# Editing an antibody against the KH-like domain of Der

The target is the KH-like domain of the GTPase Der from Chloroflexus aggregans, and the binder is an antibody Fv.

Target sequence: KRIPTSELNNFLREVVVQQPPMAVKKGAHLRLYYAVQPQTEPPVFLFFANDSELVHWSYARYLENRLRERYGFQGTPIVIVFRSRE

Starting design: VH: QVQLVQSGAEVKKPGSSVKVSCKASGGSSRNFSISWVRQAPGQGLEYLGWIYAMNGFAKYNEKFKGRVTITADKSTSTAYMELSSLRSEDTAVYYCARKGSDSGGSPEIEYYWGQGTMVTVSS VL: DVVMTQSPLSLPVTLGQPASISCRSSQSLVDEDGVTFLYWFQQRPGQSPRRLIYKASSRDSGVPDRFSGSGSGTDFTLKISRVEAEDVGVYYCMQDKYLDQTFGQGTKLEIK

Predicted complex (target, then binder):
Amino acid sequence: KRIPTSELNNFLREVVVQQPPMAVKKGAHLRLYYAVQPQTEPPVFLFFANDSELVHWSYARYLENRLRERYGFQGTPIVIVFRSRE
Amino acid sequence: QVQLVQSGAEVKKPGSSVKVSCKASGGSSRNFSISWVRQAPGQGLEYLGWIYAMNGFAKYNEKFKGRVTITADKSTSTAYMELSSLRSEDTAVYYCARKGSDSGGSPEIEYYWGQGTMVTVSS
Amino acid sequence: DVVMTQSPLSLPVTLGQPASISCRSSQSLVDEDGVTFLYWFQQRPGQSPRRLIYKASSRDSGVPDRFSGSGSGTDFTLKISRVEAEDVGVYYCMQDKYLDQTFGQGTKLEIK
């Protein structure tokens, strides 16, 4: 199952509004720019951020849970990767 | 500043395996990726694969499917690349590389390379 | 698979003269936000590679301003405005759009 990029980015905007990431790590705020799904077996979701090191593991779990709620993937491993965009 | 230190040179016989380590120091991030690239004598750079340390997901260059395994140990900040069923054409310098990140707001992301590990495959 | 093709593969240059290296990708390297996943690396003799350019045109820290990158989509150029002796080495373009990385064949720059 592949989620179209435009749909995935609508999803990203919605879930960030519902629960924004933690505000600060050493004076920096995490910003998630966009997401893509470059692979389906297993599903891999690649999120681009200002700094991937600002991502707390609980926020990664939040995104995974929201993906499962919205799109299913029950019983299927999901891979989430955060990448700093230079 | 991140430094990548690789294990020492190896001489191997055809048909055996080699495992090269790449230890990151000077950083503490667990949300990074390590890429592996090799360079045969007089040749260009050739990508082998990468690993995302946070969850252990690895993806490989299809050319090496079934022969390369990349792993990471988050507790020691060390990535490993193992190449099996070695052939003479696998003789190369093997590099690890990592995108660096500066937590706290610097947008400049360095691309760090290890010093390289010479692997010689000879009968 | 994305194929990266460099030209020329060998580039002899007179000191102080400009040099230009071309790189072409088989697929667009631009994402939906307009970010280009094209990089240039320099490998001096006997050394590990180092990154010169990211996002097609942005210089890394410590890279002299005589190096410049340009291009978009599938066609990219690295220029050195005035070649110096320390610029001898092999130059690689590389794409890392999403999950895979691909290097060009390399361009060997030599002083003639």
């Amino acid at each position: 199952k592949r989620i179209p990029t435009s749909e995935l980015n609508n999803f990203l905007r919605e879930v960030v509004v519902q629960q924004p990431p933690m505000a600060v790590k050493k004076g920096a705020h995490l910003r998630l720019y966009y997401a893509v799904q470059p692979q389906t077996e297993p599903p891999v979701f690649l999120f681009f951020a200002n700094d991937s090191e600002l991502v707390h593991w609980s926020y990664a779990r939040y995104l995974e849970n929201r993906l499962r709620e919205r799109y299913g993937f029950q019983g299927t491993p999901i891979v989430i990767v955060f990448r700093s965009r230079e | 500043q991140v430094q990548l230190v690789q294990s020492g040179a190896e001489v191997k016989k055809p048909g055996s395996s080699v495992k090269v380590s790449c230890k990151a120091s000077g950083g503490s991030s667990r949300n990074f990726s390590i890429s592996w690239v090799r360079q045969a004598p007089g040749q260009g750079l050739e990508y082998l694969g990468w690993i995302y340390a946070m969850n252990g997901f690895a993806k490989y260059n299809e050319k090496f499917k079934g022969r390369v395994t990349i792993t990471a140990d988050k507790s020691t900040s060390t990535a490993y690349m193992e190449l099996s069923s070695l052939r003479s054409e696998d003789t190369a310098v093997y590099y690890c590389a990592r995108k660096g990140s500066d937590s706290g707001g610097s947008p400049e992301i360095e691309y760090y390379w290890g010093q390289g590990t010479m692997v010689t495959v000879s009968s | 698979d994305v194929v990266m093709t460099q030209s020329p593969l060998s580039l002899p240059v007179t000191l102080g003269q400009p040099a230009s290296i071309s790189c072409r990708s088989s697929q667009s390297l631009v994402d939906e936000d307009g970010v280009t996943f094209l990089y240039w690396f320099q490998q001096r003799p006997g050394q590990s590679p180092r990154r010169l350019i990211y996002k097609a045109s942005s210089r890394d820290s410590g890279v002299p301003d005589r190096f410049s990158g340009s291009g978009s989509g599938t066609d990219f150029t690295l220029k050195i405005s005035r070649v110096e002796a320390e610029d001898v080495g092999v130059y690689y373009c590389m794409q890392d759009k999403y999950l895979d990385q691909t290097f060009g064949q390399g361009t060997k720059l030599e002083i003639k």

Residues are numbered sequentially along each chain. In the starting design, heavy CDR-H2 lies against the target strand from Val79 to Phe82, while light Tyr98 and Leu99 cover a neighboring hydrophobic patch. Salt bridges join heavy Arg98 to target Glu53, light Asp96 and Asp33 to target Arg83 and Arg85 respectively, and heavy Lys99 and light Arg51 to target Glu86.

Every structure, gain, loss and neutral result here is computed rather than measured. Each trial is compared with the baseline, the best design so far.

## Trial 1: heavy W50M

Q: Heavy Trp50 in CDR-H2 rests against target Val81. What happens with methionine in its place?

A: Predicted binding is about the same, and the baseline stays. Heavy Met50 makes no lasting contact, and heavy Tyr52 loses its hydrogen bond to the backbone of target Phe82. Neither interaction appears essential in this setting.

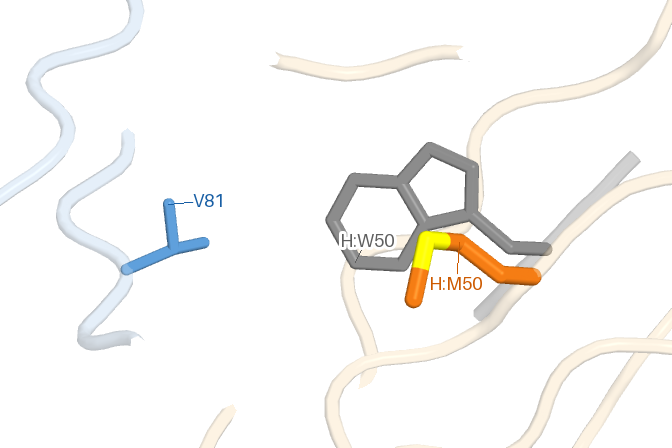
Heavy W50M beside target Val81, with the old side chain gray, the new one orange and the target blue. These views use one predicted model apiece and draw its polar contacts as dashes; a bond that most other predictions lack is treated as absent in the text.

## Trial 2: heavy M54Y and light Y98D

Q: Heavy Met54 in CDR-H2 touches target Trp57. Light Tyr98 in CDR-L3 covers target Val36, Pro38, Leu46 and Phe48, and its backbone hydrogen-bonds to target Arg83. How do tyrosine and aspartate, respectively, fare?

A: The modelled interface deteriorates, so the pair is dropped. Heavy Tyr54 still meets target Trp57, but light Asp98 keeps only the backbone bond, and light Leu99 leaves target Val44. Replacing a broad ring with a small charged group on a hydrophobic patch is the likelier cost.

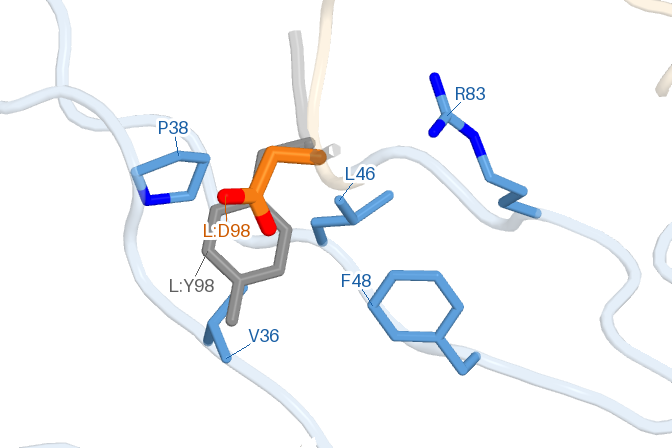
Light Y98D with target Val36, Pro38, Leu46, Phe48 and Arg83.

## Trial 3: heavy M54L and light D33E

Q: Heavy Met54, against target Trp57, becomes leucine. Light Asp33 in CDR-L1, which touches target Tyr34 and pairs with target Arg85, becomes glutamate. What follows?

A: The pair is computed to be roughly neutral and is not adopted. Heavy Leu54 has no stable contact, and light Glu33 retains only target Tyr34. The lost packing and salt bridge seem dispensable here.

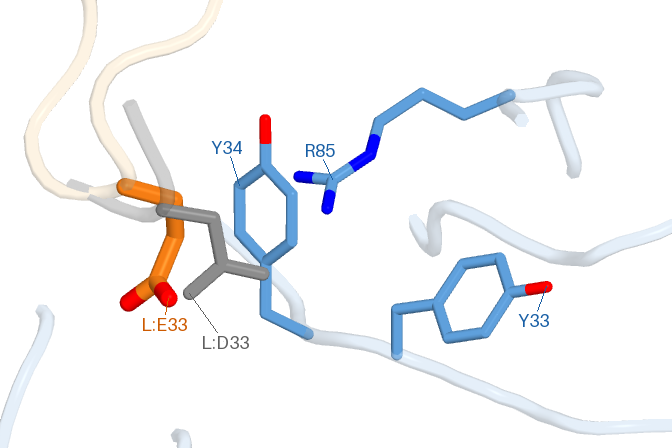
Light D33E with target Tyr33, Tyr34 and Arg85.

## Trial 4: heavy F57E and light D33E

Q: Heavy Phe57 in CDR-H2 sits on target Val44 and Val79, while light Asp33 meets target Tyr34 and Arg85. What if both become glutamate?

A: These edits are predicted to weaken binding greatly and are discarded. The binder cannot be placed reliably, so its new contacts are unknown. Since light D33E is tolerated in trial 3, suspicion falls on heavy F57E, which would bring a charge against nonpolar valines.

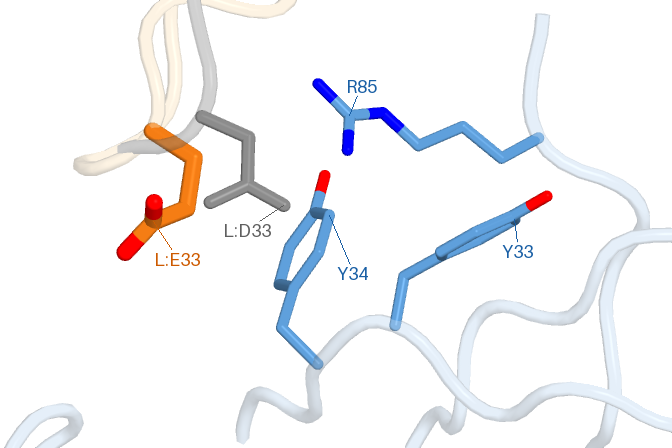
Light D33E near target Tyr33, Tyr34 and Arg85.

## Trial 5: heavy S101N

Q: Heavy Ser101 in CDR-H3 hydrogen-bonds to target Asp51 and lies against target Glu53. How does asparagine compare?

A: The modelled interface is about as good, leaving the baseline in place. Heavy Asn101 only grazes those acidic residues, which suggests that the serine's hydrogen bond contributes little overall.

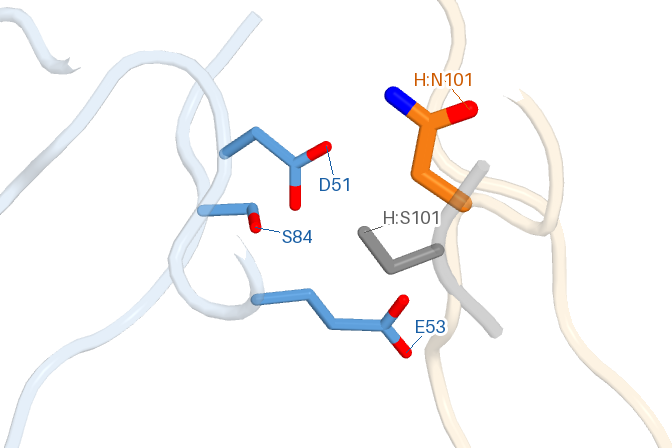
Heavy S101N with target Asp51, Glu53 and Ser84.

## Trial 6: heavy Y52I and light F37M

Q: Heavy Tyr52 in CDR-H2 contacts target Val81 and hydrogen-bonds to the backbone of target Phe82. Light Phe37 in CDR-L1 meets target Phe48. What do isoleucine and methionine do there?

A: The combination is computed to be highly unfavorable and is rejected. No trustworthy arrangement of the complex emerges. Flat rings may help seat the binder on the target's strands, but the effects of the edits cannot be separated.

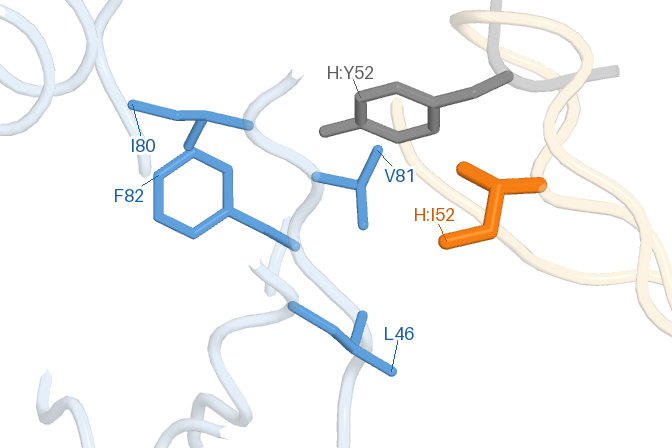
Heavy Y52I with target Leu46, Ile80, Val81 and Phe82.

## Trial 7: heavy F57Y and G104D

Q: Heavy Phe57, on target Val44 and Val79, gains a hydroxyl. Heavy Gly104 in CDR-H3, without a regular target partner, becomes aspartate. What is the effect?

A: Predicted binding hardly changes, and neither edit is kept. Heavy Tyr57 preserves the valine packing and hydrogen-bonds to target Gln39. Heavy Asp104 brushes target Lys26, and heavy Ser101 gains a hydrogen bond to target Glu53. The new bonds may merely replace bonds to water.

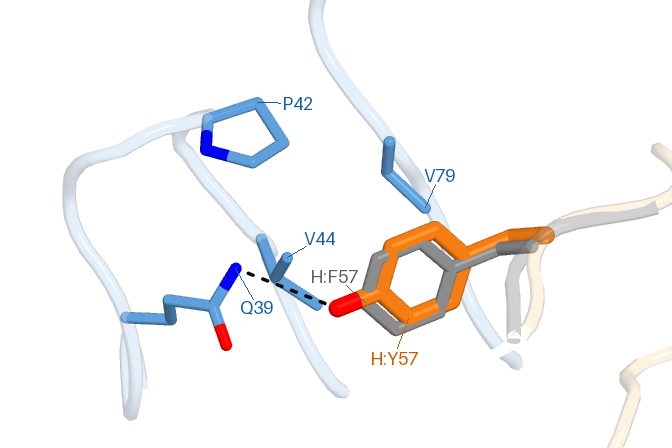
Heavy F57Y with target Gln39, Pro42, Val44 and Val79.

## Trial 8: light E32A and Y98N

Q: Light Glu32 in CDR-L1 touches target Thr5, and light Tyr98 spans target Val36, Pro38, Leu46 and Phe48. What comes of alanine and asparagine, respectively?

A: The pair is predicted to weaken binding, so the baseline stands. Light Ala32 loses contact, and light Asn98 reaches only target Pro38. New hydrogen bonds, from heavy Lys59 to target Gln39 and light Tyr39 to target Arg83, do not compensate. Together with trial 2, this points to the value of the light Tyr98 ring.

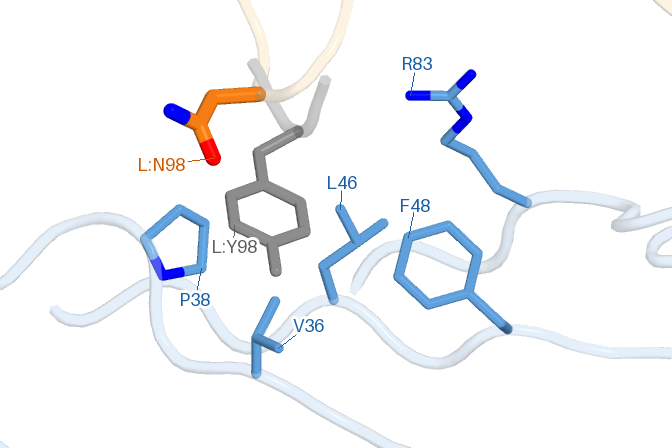
Light Y98N with target Val36, Pro38, Leu46, Phe48 and Arg83.

## Trial 9: heavy F57M and I109E

Q: Heavy Phe57, on target Val44 and Val79, becomes methionine. Heavy Ile109 in CDR-H3, against target Ser84 and Glu86, becomes glutamate. How does the design respond?

A: The modelled interface deteriorates sharply, and both edits are dropped. Yet heavy Met57 retains the valine contacts, heavy Glu109 forms a salt bridge with target Arg83, and the heavy Arg30 backbone bonds to target Glu53. These contacts do not explain the loss, though burying a carboxylate near target Glu86 or removing the ring could contribute.

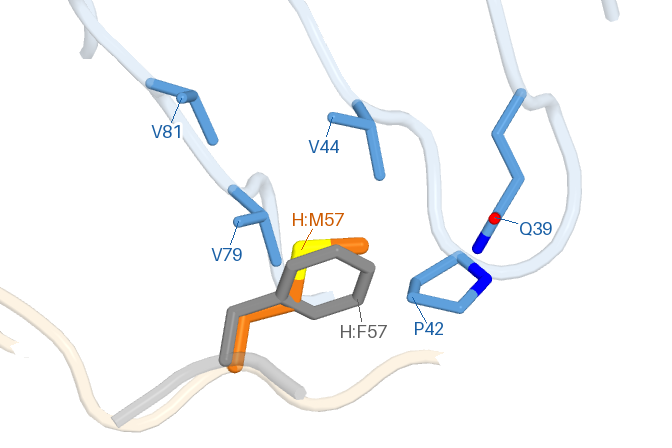
Heavy F57M with target Gln39, Pro42, Val44, Val79 and Val81.

## Trial 10: heavy I109Y and light Q101Y

Q: Heavy Ile109 touches target Ser84 and Glu86, whereas light Gln101 in CDR-L3 has no persistent contact. What if both become tyrosine?

A: The change is computed to be favorable, and both edits enter the baseline. Heavy Tyr109 has no settled contact, light Tyr101 just reaches target Arg83, and heavy Lys59 gains a hydrogen bond to target Gln39. These modest changes leave the source of the gain unclear.

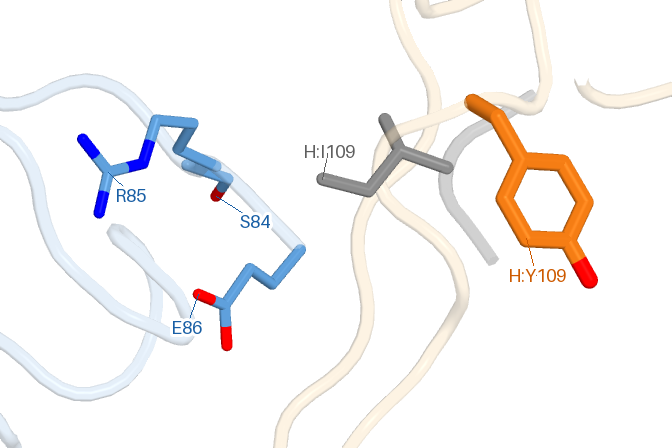
Heavy I109Y with target Ser84, Arg85 and Glu86.

## Trial 11: light D31Y

Q: Light Asp31 in CDR-L1 lies against target Tyr34 and hydrogen-bonds to it. What does tyrosine do here?

A: It is predicted to weaken binding severely and is rejected. The ring contacts target Tyr34 and Phe48, but the hydrogen bond disappears. Light Tyr98 also loses target Leu46 and Phe48, and light Leu99 loses target Val44. The added bulk probably crowds CDR-L3 off part of its patch.

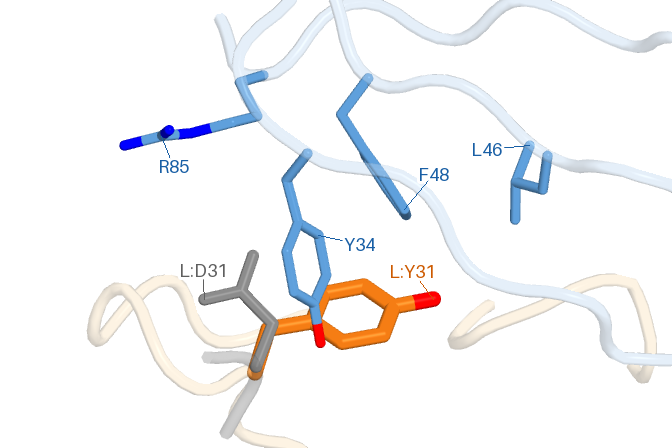
Light D31Y with target Tyr34, Leu46, Phe48 and Arg85.

## Trial 12: heavy G100A and P107G

Q: Neither heavy Gly100 nor heavy Pro107, both in CDR-H3, consistently touches the target. What happens when they become alanine and glycine?

A: The modelled interface improves, making this the baseline. Heavy Ala100 skims target Glu53, and heavy Gly107 skims target Asn50, Arg85 and Glu86. Elsewhere, heavy Met54 gains packing with target Val55, heavy Tyr109 meets target Glu86, and light Tyr101 hydrogen-bonds to target Arg83. Altered backbone flexibility may let the loop settle better, though neither edit is tested alone.

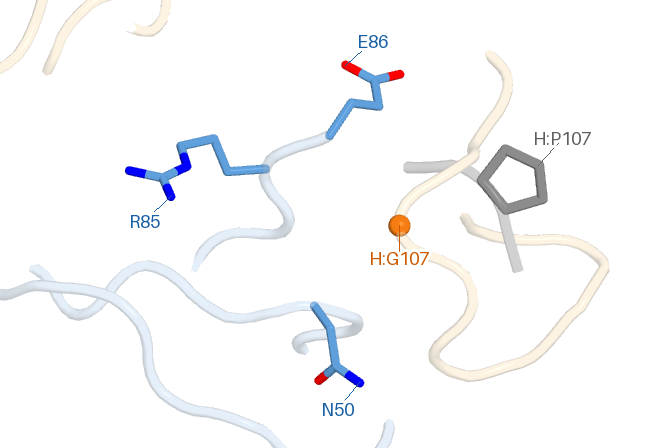
Heavy P107G with target Asn50, Arg85 and Glu86, the old binder overlaid on the new pose.

## Trial 13: heavy Y109T and light L99F

Q: Heavy Tyr109 now lies along target Ser84, Arg85 and Glu86. Light Leu99 in CDR-L3 contacts target Pro38, Gln39 and Val44. How do threonine and phenylalanine, respectively, compare?

A: Together they are computed to be unfavorable and are not kept. Heavy Thr109 trades its packing for a hydrogen bond to target Glu86, while light Phe99 exchanges target Gln39 for Leu46. Either the lost heavy-chain packing or the larger light-chain ring could be responsible.

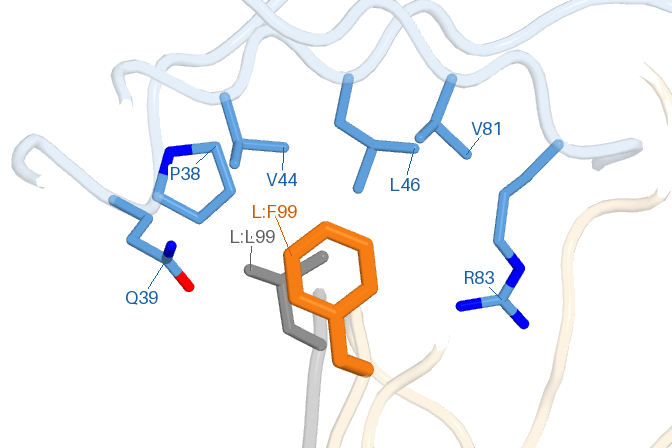
Light L99F with target Pro38, Gln39, Val44 and Leu46.

## Trial 14: heavy S103N and G107N

Q: In CDR-H3, heavy Ser103 has no lasting contact, and heavy Gly107 grazes target Asn50, Arg85 and Glu86. What does asparagine at both positions do?

A: The computed effect is about neutral, so the baseline holds. Heavy Asn103 remains unengaged, heavy Asn107 brushes target Tyr33, Asn50 and Glu86, and heavy Tyr109 loses target Arg85. Glycine itself therefore seems unnecessary at heavy position 107.

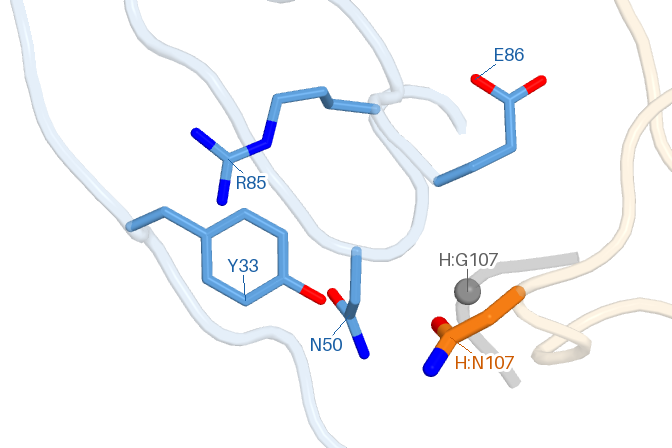
Heavy G107N with target Tyr33, Asn50, Arg85 and Glu86.

## Trial 15: heavy Y52R and light V35I

Q: Heavy Tyr52, on target Val81 and Phe82, becomes arginine. Light Val35 in CDR-L1, against target Arg85, becomes isoleucine. What results?

A: The modelled interface deteriorates greatly, and the pair is discarded. Light Ile35 keeps its contact. Heavy Arg52 still touches target Val81 but sits near target Arg83, and heavy Asn31, Trp50 and Met54 lose contacts with target Val55, Val81 and Trp57, respectively. Charge repulsion and loss of the ring plausibly unsettle the heavy chain.

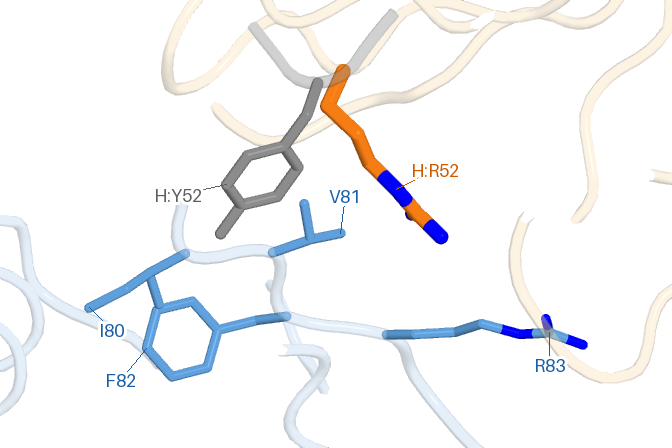
Heavy Y52R with target Ile80, Val81, Phe82 and Arg83.

## Trial 16: heavy Y109I

Q: Heavy Tyr109 contacts target Ser84, Arg85 and Glu86. What happens when it returns to isoleucine?

A: The edit is predicted to strengthen binding and joins the baseline. Heavy Ile109 nestles against target Asp51, Ser84 and Glu86, and light Lys55 regains a hydrogen bond to the target Glu86 backbone. A compact hydrophobic side chain apparently fits better. This hints that light Q101Y drives the gain in trial 10, although CDR-H3 has changed since.

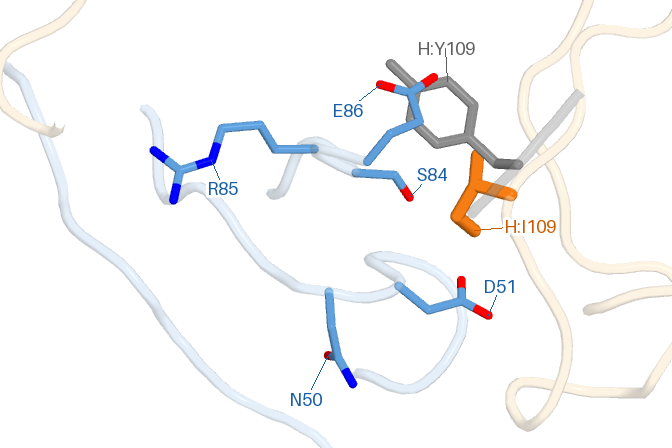
Heavy Y109I with target Asn50, Asp51, Ser84, Arg85 and Glu86.

## Trial 17: light F37N and L99T

Q: Light Phe37 meets target Phe48, and light Leu99 meets target Pro38, Gln39 and Val44. How do asparagine and threonine, respectively, fare?

A: They are computed to be strongly unfavorable and are dropped. Light Asn37 only grazes target Arg85, and light Thr99 keeps only target Pro38. Heavy Trp50, Phe57 and Lys99 gain packing, but heavy Lys59, heavy Lys99 and light Asp96 lose polar links to target Gln39, Glu86 and Arg83, respectively. Smaller polar side chains probably cover the hydrophobic patch poorly and let the binder shift.

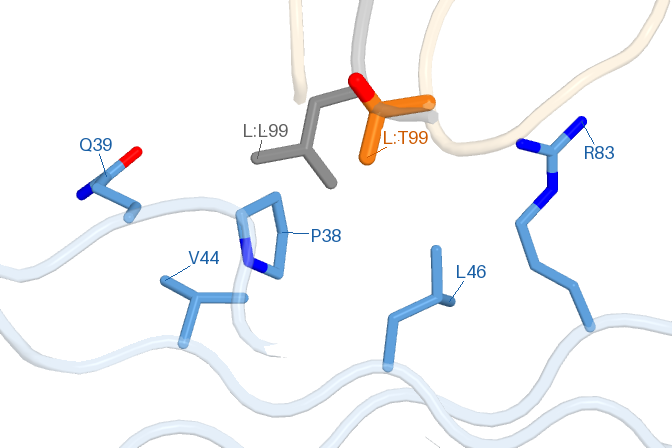
Light L99T with target Pro38, Gln39, Val44, Leu46 and Arg83.

## The resulting design: heavy G100A, heavy P107G and light Q101Y

The best design comes from trial 16. Its interface is modelled with confidence, and its edits together are predicted to strengthen binding greatly over the start.

Final design: VH: QVQLVQSGAEVKKPGSSVKVSCKASGGSSRNFSISWVRQAPGQGLEYLGWIYAMNGFAKYNEKFKGRVTITADKSTSTAYMELSSLRSEDTAVYYCARKASDSGGSGEIEYYWGQGTMVTVSS VL: DVVMTQSPLSLPVTLGQPASISCRSSQSLVDEDGVTFLYWFQQRPGQSPRRLIYKASSRDSGVPDRFSGSGSGTDFTLKISRVEAEDVGVYYCMQDKYLDYTFGQGTKLEIK

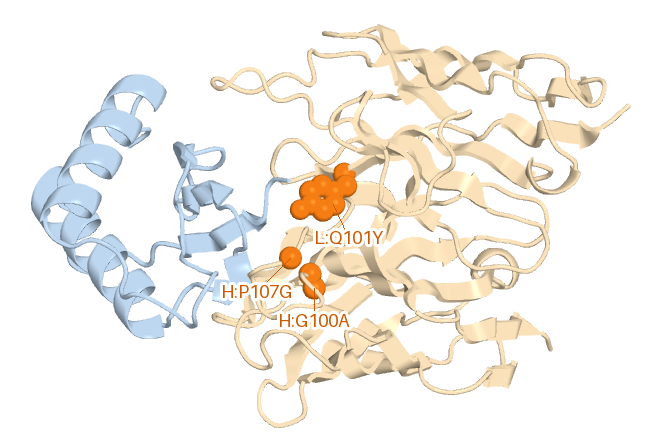
The final complex, with the target pale blue, the binder pale orange and side chains that differ from the start as orange spheres.

## What this target wants from a binder

The predictions favor hydrophobic cover over the target's strands: light Tyr98, Leu99 and Phe37 around target Pro38, Val44, Leu46 and Phe48, heavy Tyr52 on target Val81, and phenylalanine or tyrosine at heavy position 57 on target Val44 and Val79. These preferences are inferred from paired edits.

Near the target's end, they favor isoleucine over tyrosine at heavy position 109, and probably light Tyr101 against target Arg83. Heavy Ala100 with Gly107 suits CDR-H3, and asparagine is tolerated at the latter position.

They disfavor small polar or charged side chains on the hydrophobic patch, a bulky ring at light position 31, and possibly like charges beside target Arg83 or Glu86. An extra hydrogen bond or salt bridge is no assurance of better predicted binding, especially when packing is given up to make it.